The binder covered a patch of a YolD-like protein from Paenibacillus that was formed mainly by the face of one helix, together with a nearby strand, a loop and another helical stretch. Aliphatic and aromatic side chains lay there among charged and polar ones. All structures and binding effects described here were predicted by computation, and none was measured in an experiment.

Target sequence: MVQQPVYAEQKKRRTRNNAHPLIRQKTALTNEKVREIAESIRYSYMDRKRILITVFGSYEERTYNGIVENLDQNHNRLNLGGQWIFFHDIIDVSCIDP

Starting minibinder, 87 residues: MKSLEEYRKEIKKRLEELAKKGGSPYIIALFDSFVNEIIELLDKGDDKAEEVLRPMYKIFEDSPDYRKILLRLKKFVEEYIKEHKNQ

Here is the predicted structure of the unmutated complex.
């Protein structure tokens, strides 16, 4: 049984500037990357093509695949195959269907 | 009469102004991509650019706030693209 000695410290409030070794930090995307992501989302939404979206996570990246079923521009999110994803969490998109 | 490129520049300028007013850079890039698709369809088709782009531009002028601009613009671009991709 592995007891993480850092678990009590992991319960500390995640504050900015505390570089906990298990917590990933989000890197800002370039404007070019943001435009690339947006074009892929439009492609999926309008042409109903499957895409793979990579989402930032404090502990691990997560990936989701599907077709963009809805764009909720006023709440800054999209629906990918039933999963709501906030745009600002997206770090990459790649096209699965040609 | 404005050329297709002049309308594109004016619409892009308005989107950039929305971004400065706290618009999401992802959302602005997304709508710019929609506008580019409409411009591509206009370049290939027989529609007169002024008849399509003037109403689109007026959405920026006639709408009271950011949320209404995006809602109306989304509806406009979806309807135009869907009608012209199914031709």
């Amino acid at each position: 049984m592995v007891q993480q000695p850092v678990y009590a410290e992991q319960k500390k409030r995640r504050t900015r500037n505390n570089a906990h070794p298990l917590i990933r930090q989000k890197t800002a995307l370039t404007n070019e990357k943001v435009r690339e992501i947006a074009e892929s989302i439009r492609y999926s939404y309008m042409d109903r093509k499957r895409i793979l979206i990579t989402v930032f996570g404090s502990y691990e990246e997560r990936t989701y695949n599907g077709i963009v079923e809805n764009l909720d521009q006023n709440h800054n999110r999209l629906n990918l195959g039933g999963q709501w994803i906030f745009f600002h969490d997206i770090i990459d998109v790649s096209c699965i269907d040609p | 009469m404005k050329s297709l490129e002049e309308y594109r520049k004016e619409i892009k300028k308005r989107l950039e102004e929305l971004a400065k007013k706290g618009g999401s850079p992802y959302i602005i890039a997304l709508f710019d991509s929609f506008v580019n698709e409409i411009i591509e369809l206009l370049d290939k088709g027989d529609d007169k650019a002024e008849e399509v782009l003037r109403p689109m531009y007026k959405i920026f002028e006639d709408s009271p706030d950011y949320r209404k601009i995006l809602l109306r613009l989304k509806k406009f671009v979806e309807e135009y693209i869907k009608e012209h991709k199914n031709q």

At the start, the binder's second helix laid Tyr26, Ile27, Leu30 and Phe34 across the patch, while its Ser33 and Glu37 made polar bonds to target Arg42. Binder Ser24, in the preceding loop, hydrogen-bonded to target Asn76, and the fourth helix reached target Tyr45 and Met46. Each candidate was made from the best design so far, initially this one, and compared with it.

The first candidate changed alanine 29 to serine and phenylalanine 34 to alanine, and was expected to be a much weaker binder. In the second helix, Ala29 had only grazed the target, whereas Phe34 had rested against target Arg42, Tyr45, Met46 and Leu71. The new complex could not be modelled reliably. Losing the large ring was a plausible cause, though the mutations were not tested apart.

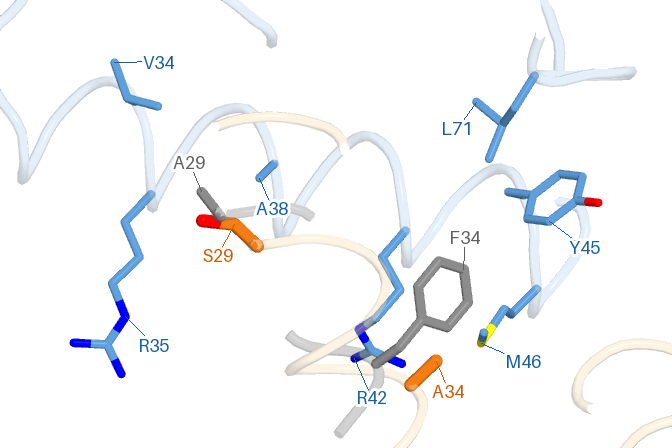
Phenylalanine 34 to alanine and alanine 29 to serine near target Val34, Arg42 and Tyr45, with old side chains gray, new ones orange and target residues blue. Dashes in these pictures mark polar contacts in a single prediction; the text counts only contacts that most of the models share.

Tyrosine 26 to phenylalanine, leucine 30 to valine and lysine 85 to arginine together gave a much weaker predicted binder. Phe26 traded target Leu29 and His88 for Ile37 and Ile41. The shorter Val30 kept target Ala38 but no longer reached Ile41, Arg42 or Leu71, suggesting an underfilled hydrophobic site. Near the binder's end, Arg85 preserved a salt bridge to target Asp47 but sat close to the target's positive Arg42.

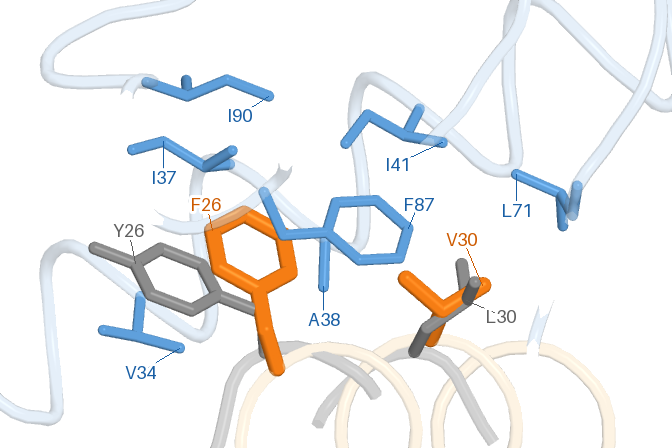
Tyrosine 26 to phenylalanine and leucine 30 to valine, with target Val34, Ala38, Ile41 and Phe87.

With serine 33 to lysine and phenylalanine 34 to glutamine, the design was expected to bind far more weakly. No dependable placement on the target emerged. Lysine probably brought a positive charge where serine had hydrogen-bonded to target Arg42, and glutamine offered less nonpolar surface than the ring it replaced.

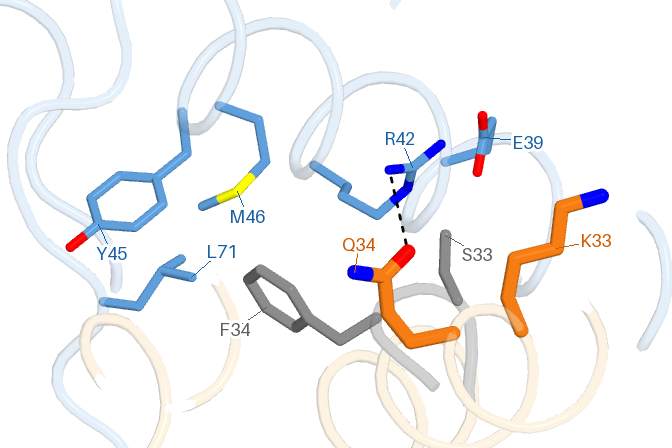
Phenylalanine 34 to glutamine and serine 33 to lysine, with target Glu39, Arg42, Tyr45 and Met46.

The next candidate combined alanine 29 to isoleucine, arginine 67 to asparagine and isoleucine 81 to phenylalanine, and a much weaker binder was predicted. In the fourth helix, Arg67 had leaned on target Asn74 and Ile81 on target Met46. The new arrangement was too uncertain to show which mutation mattered.

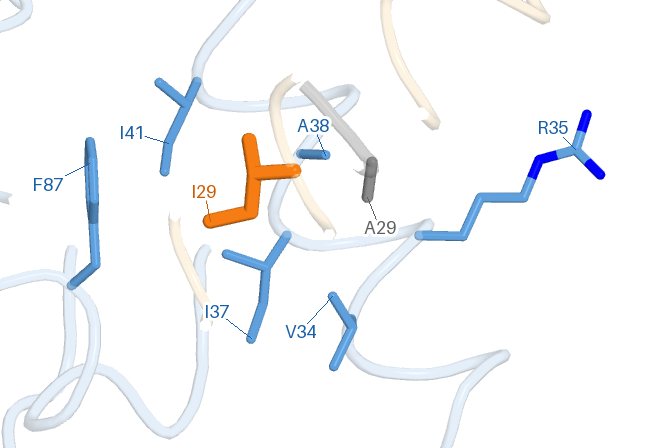
Alanine 29 to isoleucine, with target Val34, Arg35 and Ala38.

Serine 24 to threonine, leucine 30 to phenylalanine and glutamate 78 to lysine left expected binding about the same, and were not kept. Thr24 touched target Asn76 without the former hydrogen bond, and Lys78 gave up glutamate's bond to target Tyr45. Phe30 left target Ala38 and Ile41 for Tyr45 while staying on Arg42 and Leu71. New contacts from binder Val77 and Tyr80 to target Met46 may have offset the losses.

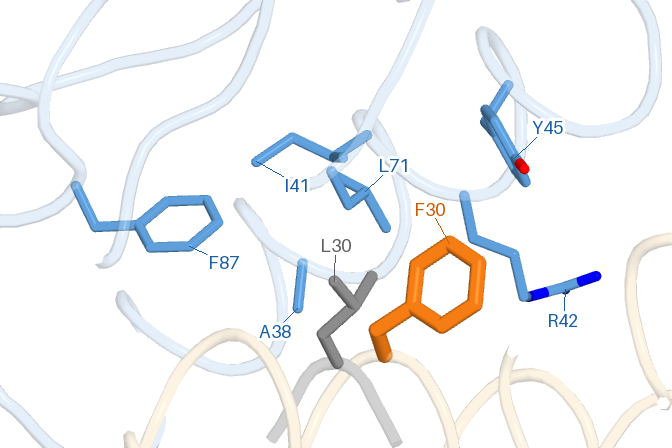
Leucine 30 to phenylalanine, with target Ala38, Ile41, Arg42, Tyr45 and Leu71.

A candidate carrying alanine 29 to tryptophan and phenylalanine 34 to aspartate was expected to bind about equally well, and was set aside. The binder shifted, with Trp29 spreading over target Val34, Arg35, Ala38 and Glu39, and Asp34 forming a salt bridge with target Arg42. The ring at position 34 thus appeared replaceable when other interactions made up for it.

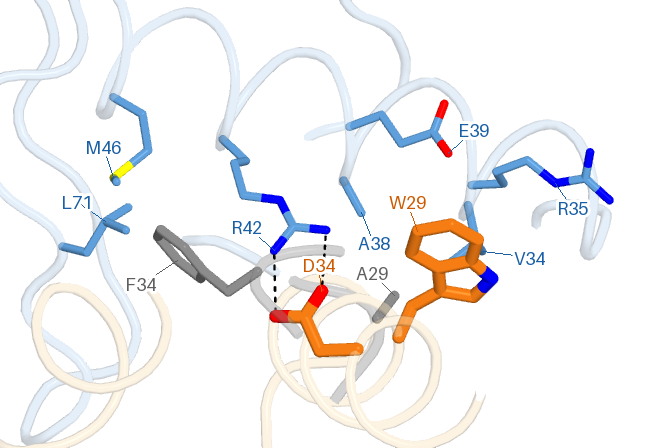
Alanine 29 to tryptophan and phenylalanine 34 to aspartate, with target Val34, Arg35, Glu39 and Arg42.

Changing alanine 29 to leucine and glutamate 78 to proline produced a far weaker binder in the prediction. The complex had no trustworthy geometry. Proline could not reproduce the hydrogen bond to target Tyr45, but lysine had lost that too, so distortion of the fourth helix or the leucine itself seemed a likelier cause.

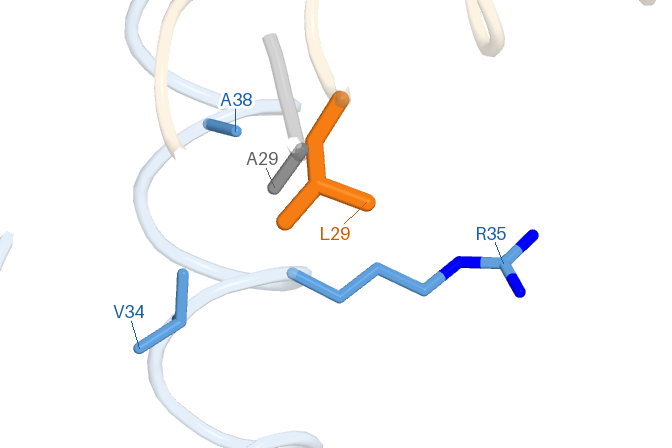
Alanine 29 to leucine, with target Val34, Arg35 and Ala38.

Serine 24 to alanine, tyrosine 26 to histidine and isoleucine 81 to valine were expected to make a much weaker binder. Ala24 lacked a hydroxyl for target Asn76, and the smaller, more polar His26 held target Val34 and Phe87 but lost Leu29 and His88. Val81 still met target Met46, which pointed tentatively to the other two mutations.

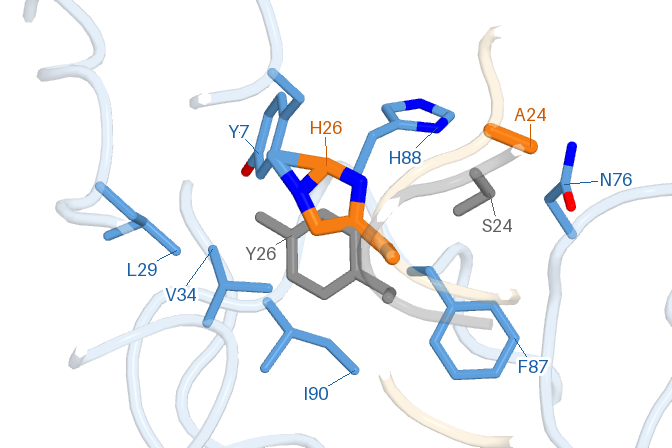
Tyrosine 26 to histidine and serine 24 to alanine, with target Val34, Asn76, Phe87 and His88.

Alanine 29 to threonine with lysine 82 to arginine made little difference to predicted binding, so the starting design stayed in place. Thr29 sat more snugly against target Val34, Arg35 and Ala38, and Arg82 lay on target Met46 as lysine had. Closer contact at position 29 brought no evident net gain.

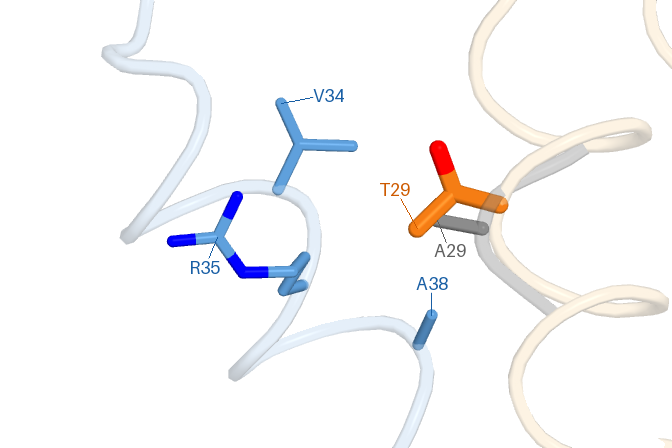
Alanine 29 to threonine, with target Val34, Arg35 and Ala38.

For serine 24 to leucine and lysine 82 to leucine, the expectation was a weaker binder. Leu82 maintained the contact with target Met46, while Leu24 only brushed target Asn76. Since threonine had been tolerated, position 24 may have needed a small polar residue more than the hydrogen bond itself.

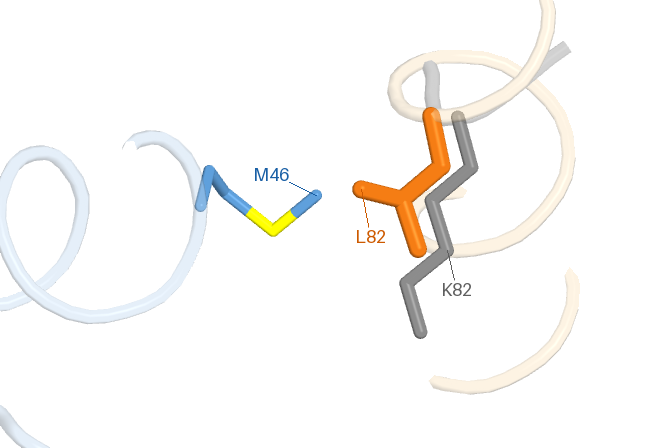
Lysine 82 to leucine, with target Met46.

The candidate with alanine 29 to proline and glutamate 78 to aspartate was expected to be a stronger binder, and became the best design so far. Pro29 rested on target Val34, and the shorter Asp78 let go of target Tyr45 without finding a lasting partner. The binder shifted, and its third helix set Pro55 against target Met46 and Ile59 against target Tyr45 and Leu71. Meanwhile Tyr26 left target Leu29 and Val34, and Leu30 left target Ala38. The new hydrophobic packing probably outweighed these losses, but neither mutation could be credited alone. Both were carried forward.

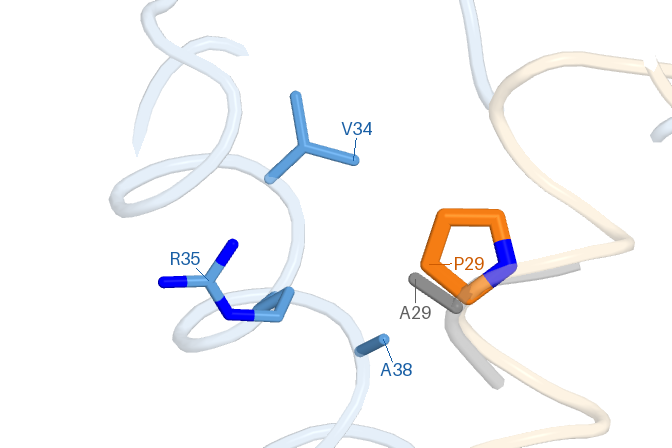
Alanine 29 to proline, with target Val34, Arg35 and Ala38.

On that background, isoleucine 27 to methionine and serine 33 to aspartate gave a much weaker predicted binder. Met27 touched target Gln73 and Phe87 just as isoleucine had. Asp33 exchanged serine's hydrogen bonds to target Arg42 for a salt bridge, but lay near the target's negative Glu39, where repulsion may have cost more than the bridge supplied.

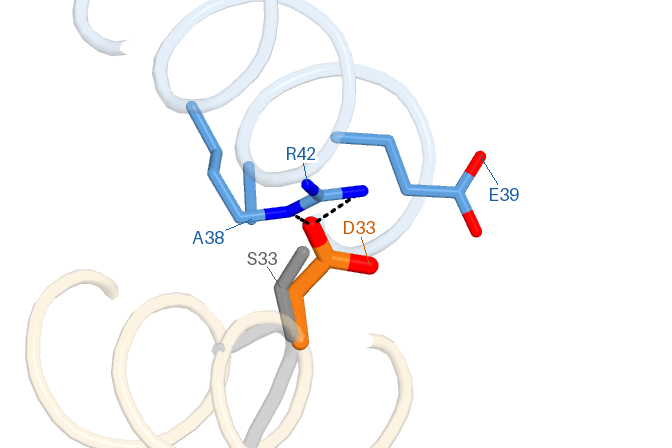
Serine 33 to aspartate near target Ala38, Glu39 and Arg42, with the old binder overlaid on the new pose.

Isoleucine 27 to glutamate and proline 55 to glutamate were expected to weaken binding greatly. No credible bound structure was obtained. Ile27 had lain against target Gln73 and Phe87, and Pro55 against target Met46, so both mutations presumably put a water-seeking charge where nonpolar contact had served.

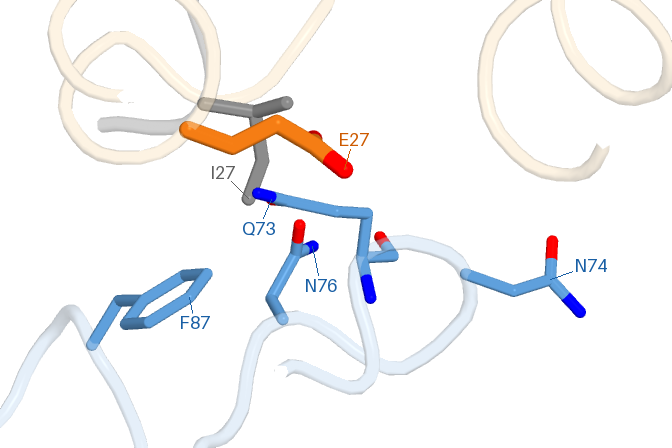
Isoleucine 27 to glutamate, with target Gln73, Asn76 and Phe87.

Pairing serine 24 to glutamine with serine 33 to tryptophan led to a far weaker expected binder. Its position on the target was unresolved. The serines had hydrogen-bonded to target Asn76 and Arg42, respectively, and their bulkier replacements may not have fitted.

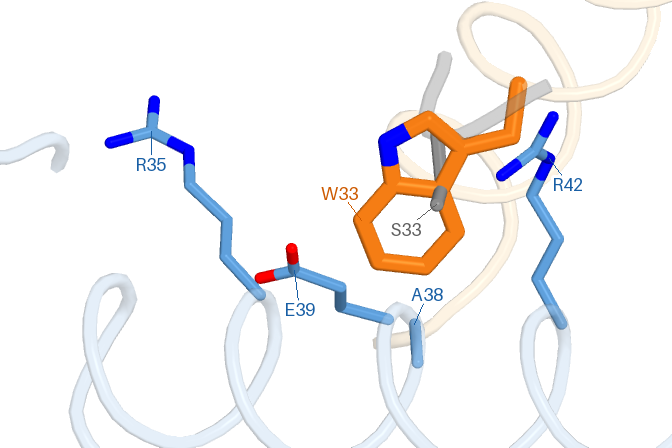
Serine 33 to tryptophan, with target Arg35, Ala38, Glu39 and Arg42.

Glutamate 37 to aspartate, aspartate 62 to glutamine and serine 63 to leucine made a candidate predicted to bind much more weakly. Asp37 retained the salt bridge to target Arg42. In a binder loop that had scarcely met the target, Gln62 now hydrogen-bonded to the backbone of target Leu71 and Gln73, and Leu63 also leaned on Gln73. Elsewhere, however, binder Ser24, Tyr26 and Ile27 parted from target Asn76, His88 and Phe87, respectively. Those contacts may have been worth more than the new ones.

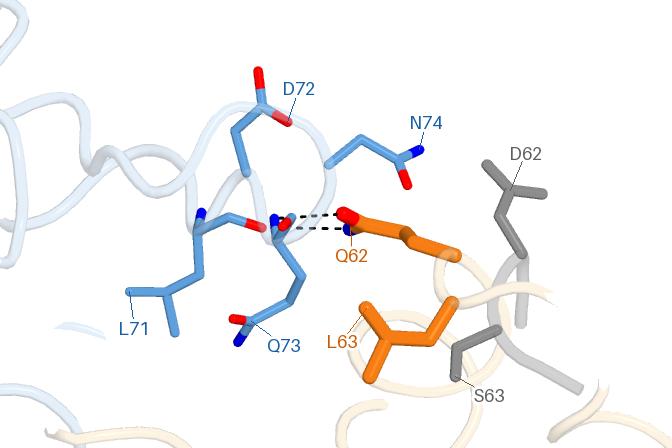
Aspartate 62 to glutamine and serine 63 to leucine, with target Leu71, Gln73 and Asn74.

After leucine 30 to tryptophan and aspartate 62 to leucine, a much weaker binder was expected. Leu30 had been touching only target Leu71, while Trp30 also reached target Ala38, Ile41, Arg42, Gln73 and Phe87, and Leu62 met target Asn74. Yet the binder moved, and the same links to target Asn76, His88 and Phe87 from positions 24, 26 and 27 broke. The large ring may have gained its contacts at its neighbours' expense.

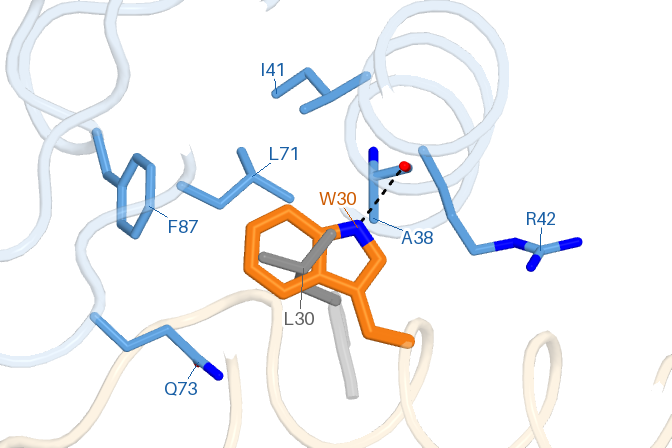
Leucine 30 to tryptophan, with target Ala38, Ile41, Leu71 and Phe87.

Valine 52 to phenylalanine, isoleucine 59 to valine and phenylalanine 60 to tryptophan were expected to yield a stronger binder, and all were kept. These third-helix positions retained their target partners: Met46 for Phe52, Gln73 for Trp60, and Tyr45, Leu71 and Gln73 for Val59. The gains appeared in the second helix, where Leu30 regained target Ala38 and Ile41, and Phe34 met target Tyr45. Reshaping one helix seemed to let its neighbour sit more closely, though no single mutation was isolated.

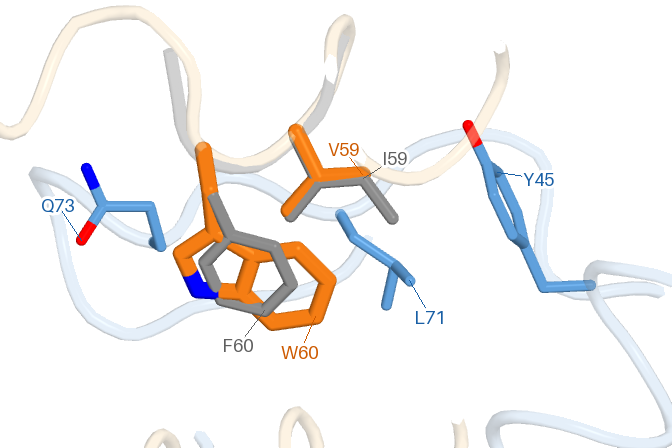
Isoleucine 59 to valine and phenylalanine 60 to tryptophan, with target Tyr45, Leu71 and Gln73.

This candidate was the best overall, and was expected to be a much stronger binder than the starting design. It carried Pro29, Phe52, Val59, Trp60 and Asp78, and its confidently predicted interface used the third helix where the original had used the fourth.

Final sequence: MKSLEEYRKEIKKRLEELAKKGGSPYIIPLFDSFVNEIIELLDKGDDKAEEFLRPMYKVWEDSPDYRKILLRLKKFVDEYIKEHKNQ

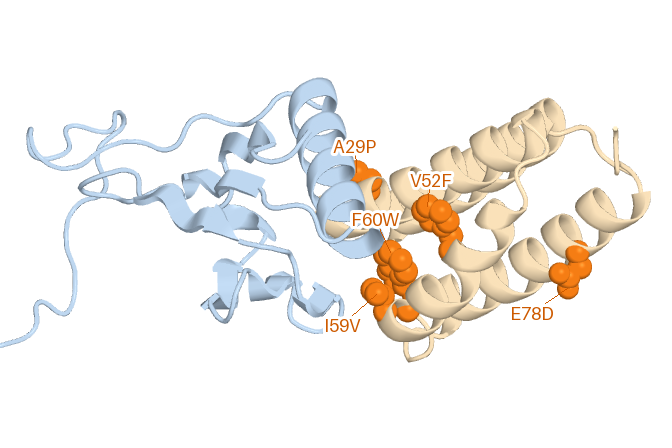
The whole final complex, with the target pale blue, the binder pale orange and side chains that differ from the start as orange spheres.

For this target, the predictions favored a hydrophobic face built from two binder helices. One supplied tyrosine at position 26 and isoleucine at 27 around target Phe87, a medium-sized leucine at 30 against target Ala38, Ile41 and Leu71, and an aromatic ring at 34 beside target Tyr45 and Met46. The other placed nonpolar side chains at 52, 55, 59 and 60 over target Tyr45, Met46, Leu71 and Gln73, an arrangement that followed proline at 29 together with aspartate at 78. Small polar residues were preferred at 24 and 33, facing target Asn76 and Arg42, with glutamate at 37 pairing with that arginine.

Since mutations always came in groups, the warnings remained inferences. The predictions disfavored charge or bulk at binder position 33, acidic residues at 27 and 55, valine or tryptophan at 30, proline at 78, and removal of the ring at 34 without compensation. They also went against designs that won new contacts while pulling binder positions 24, 26 and 27 away from target Asn76, His88 and Phe87.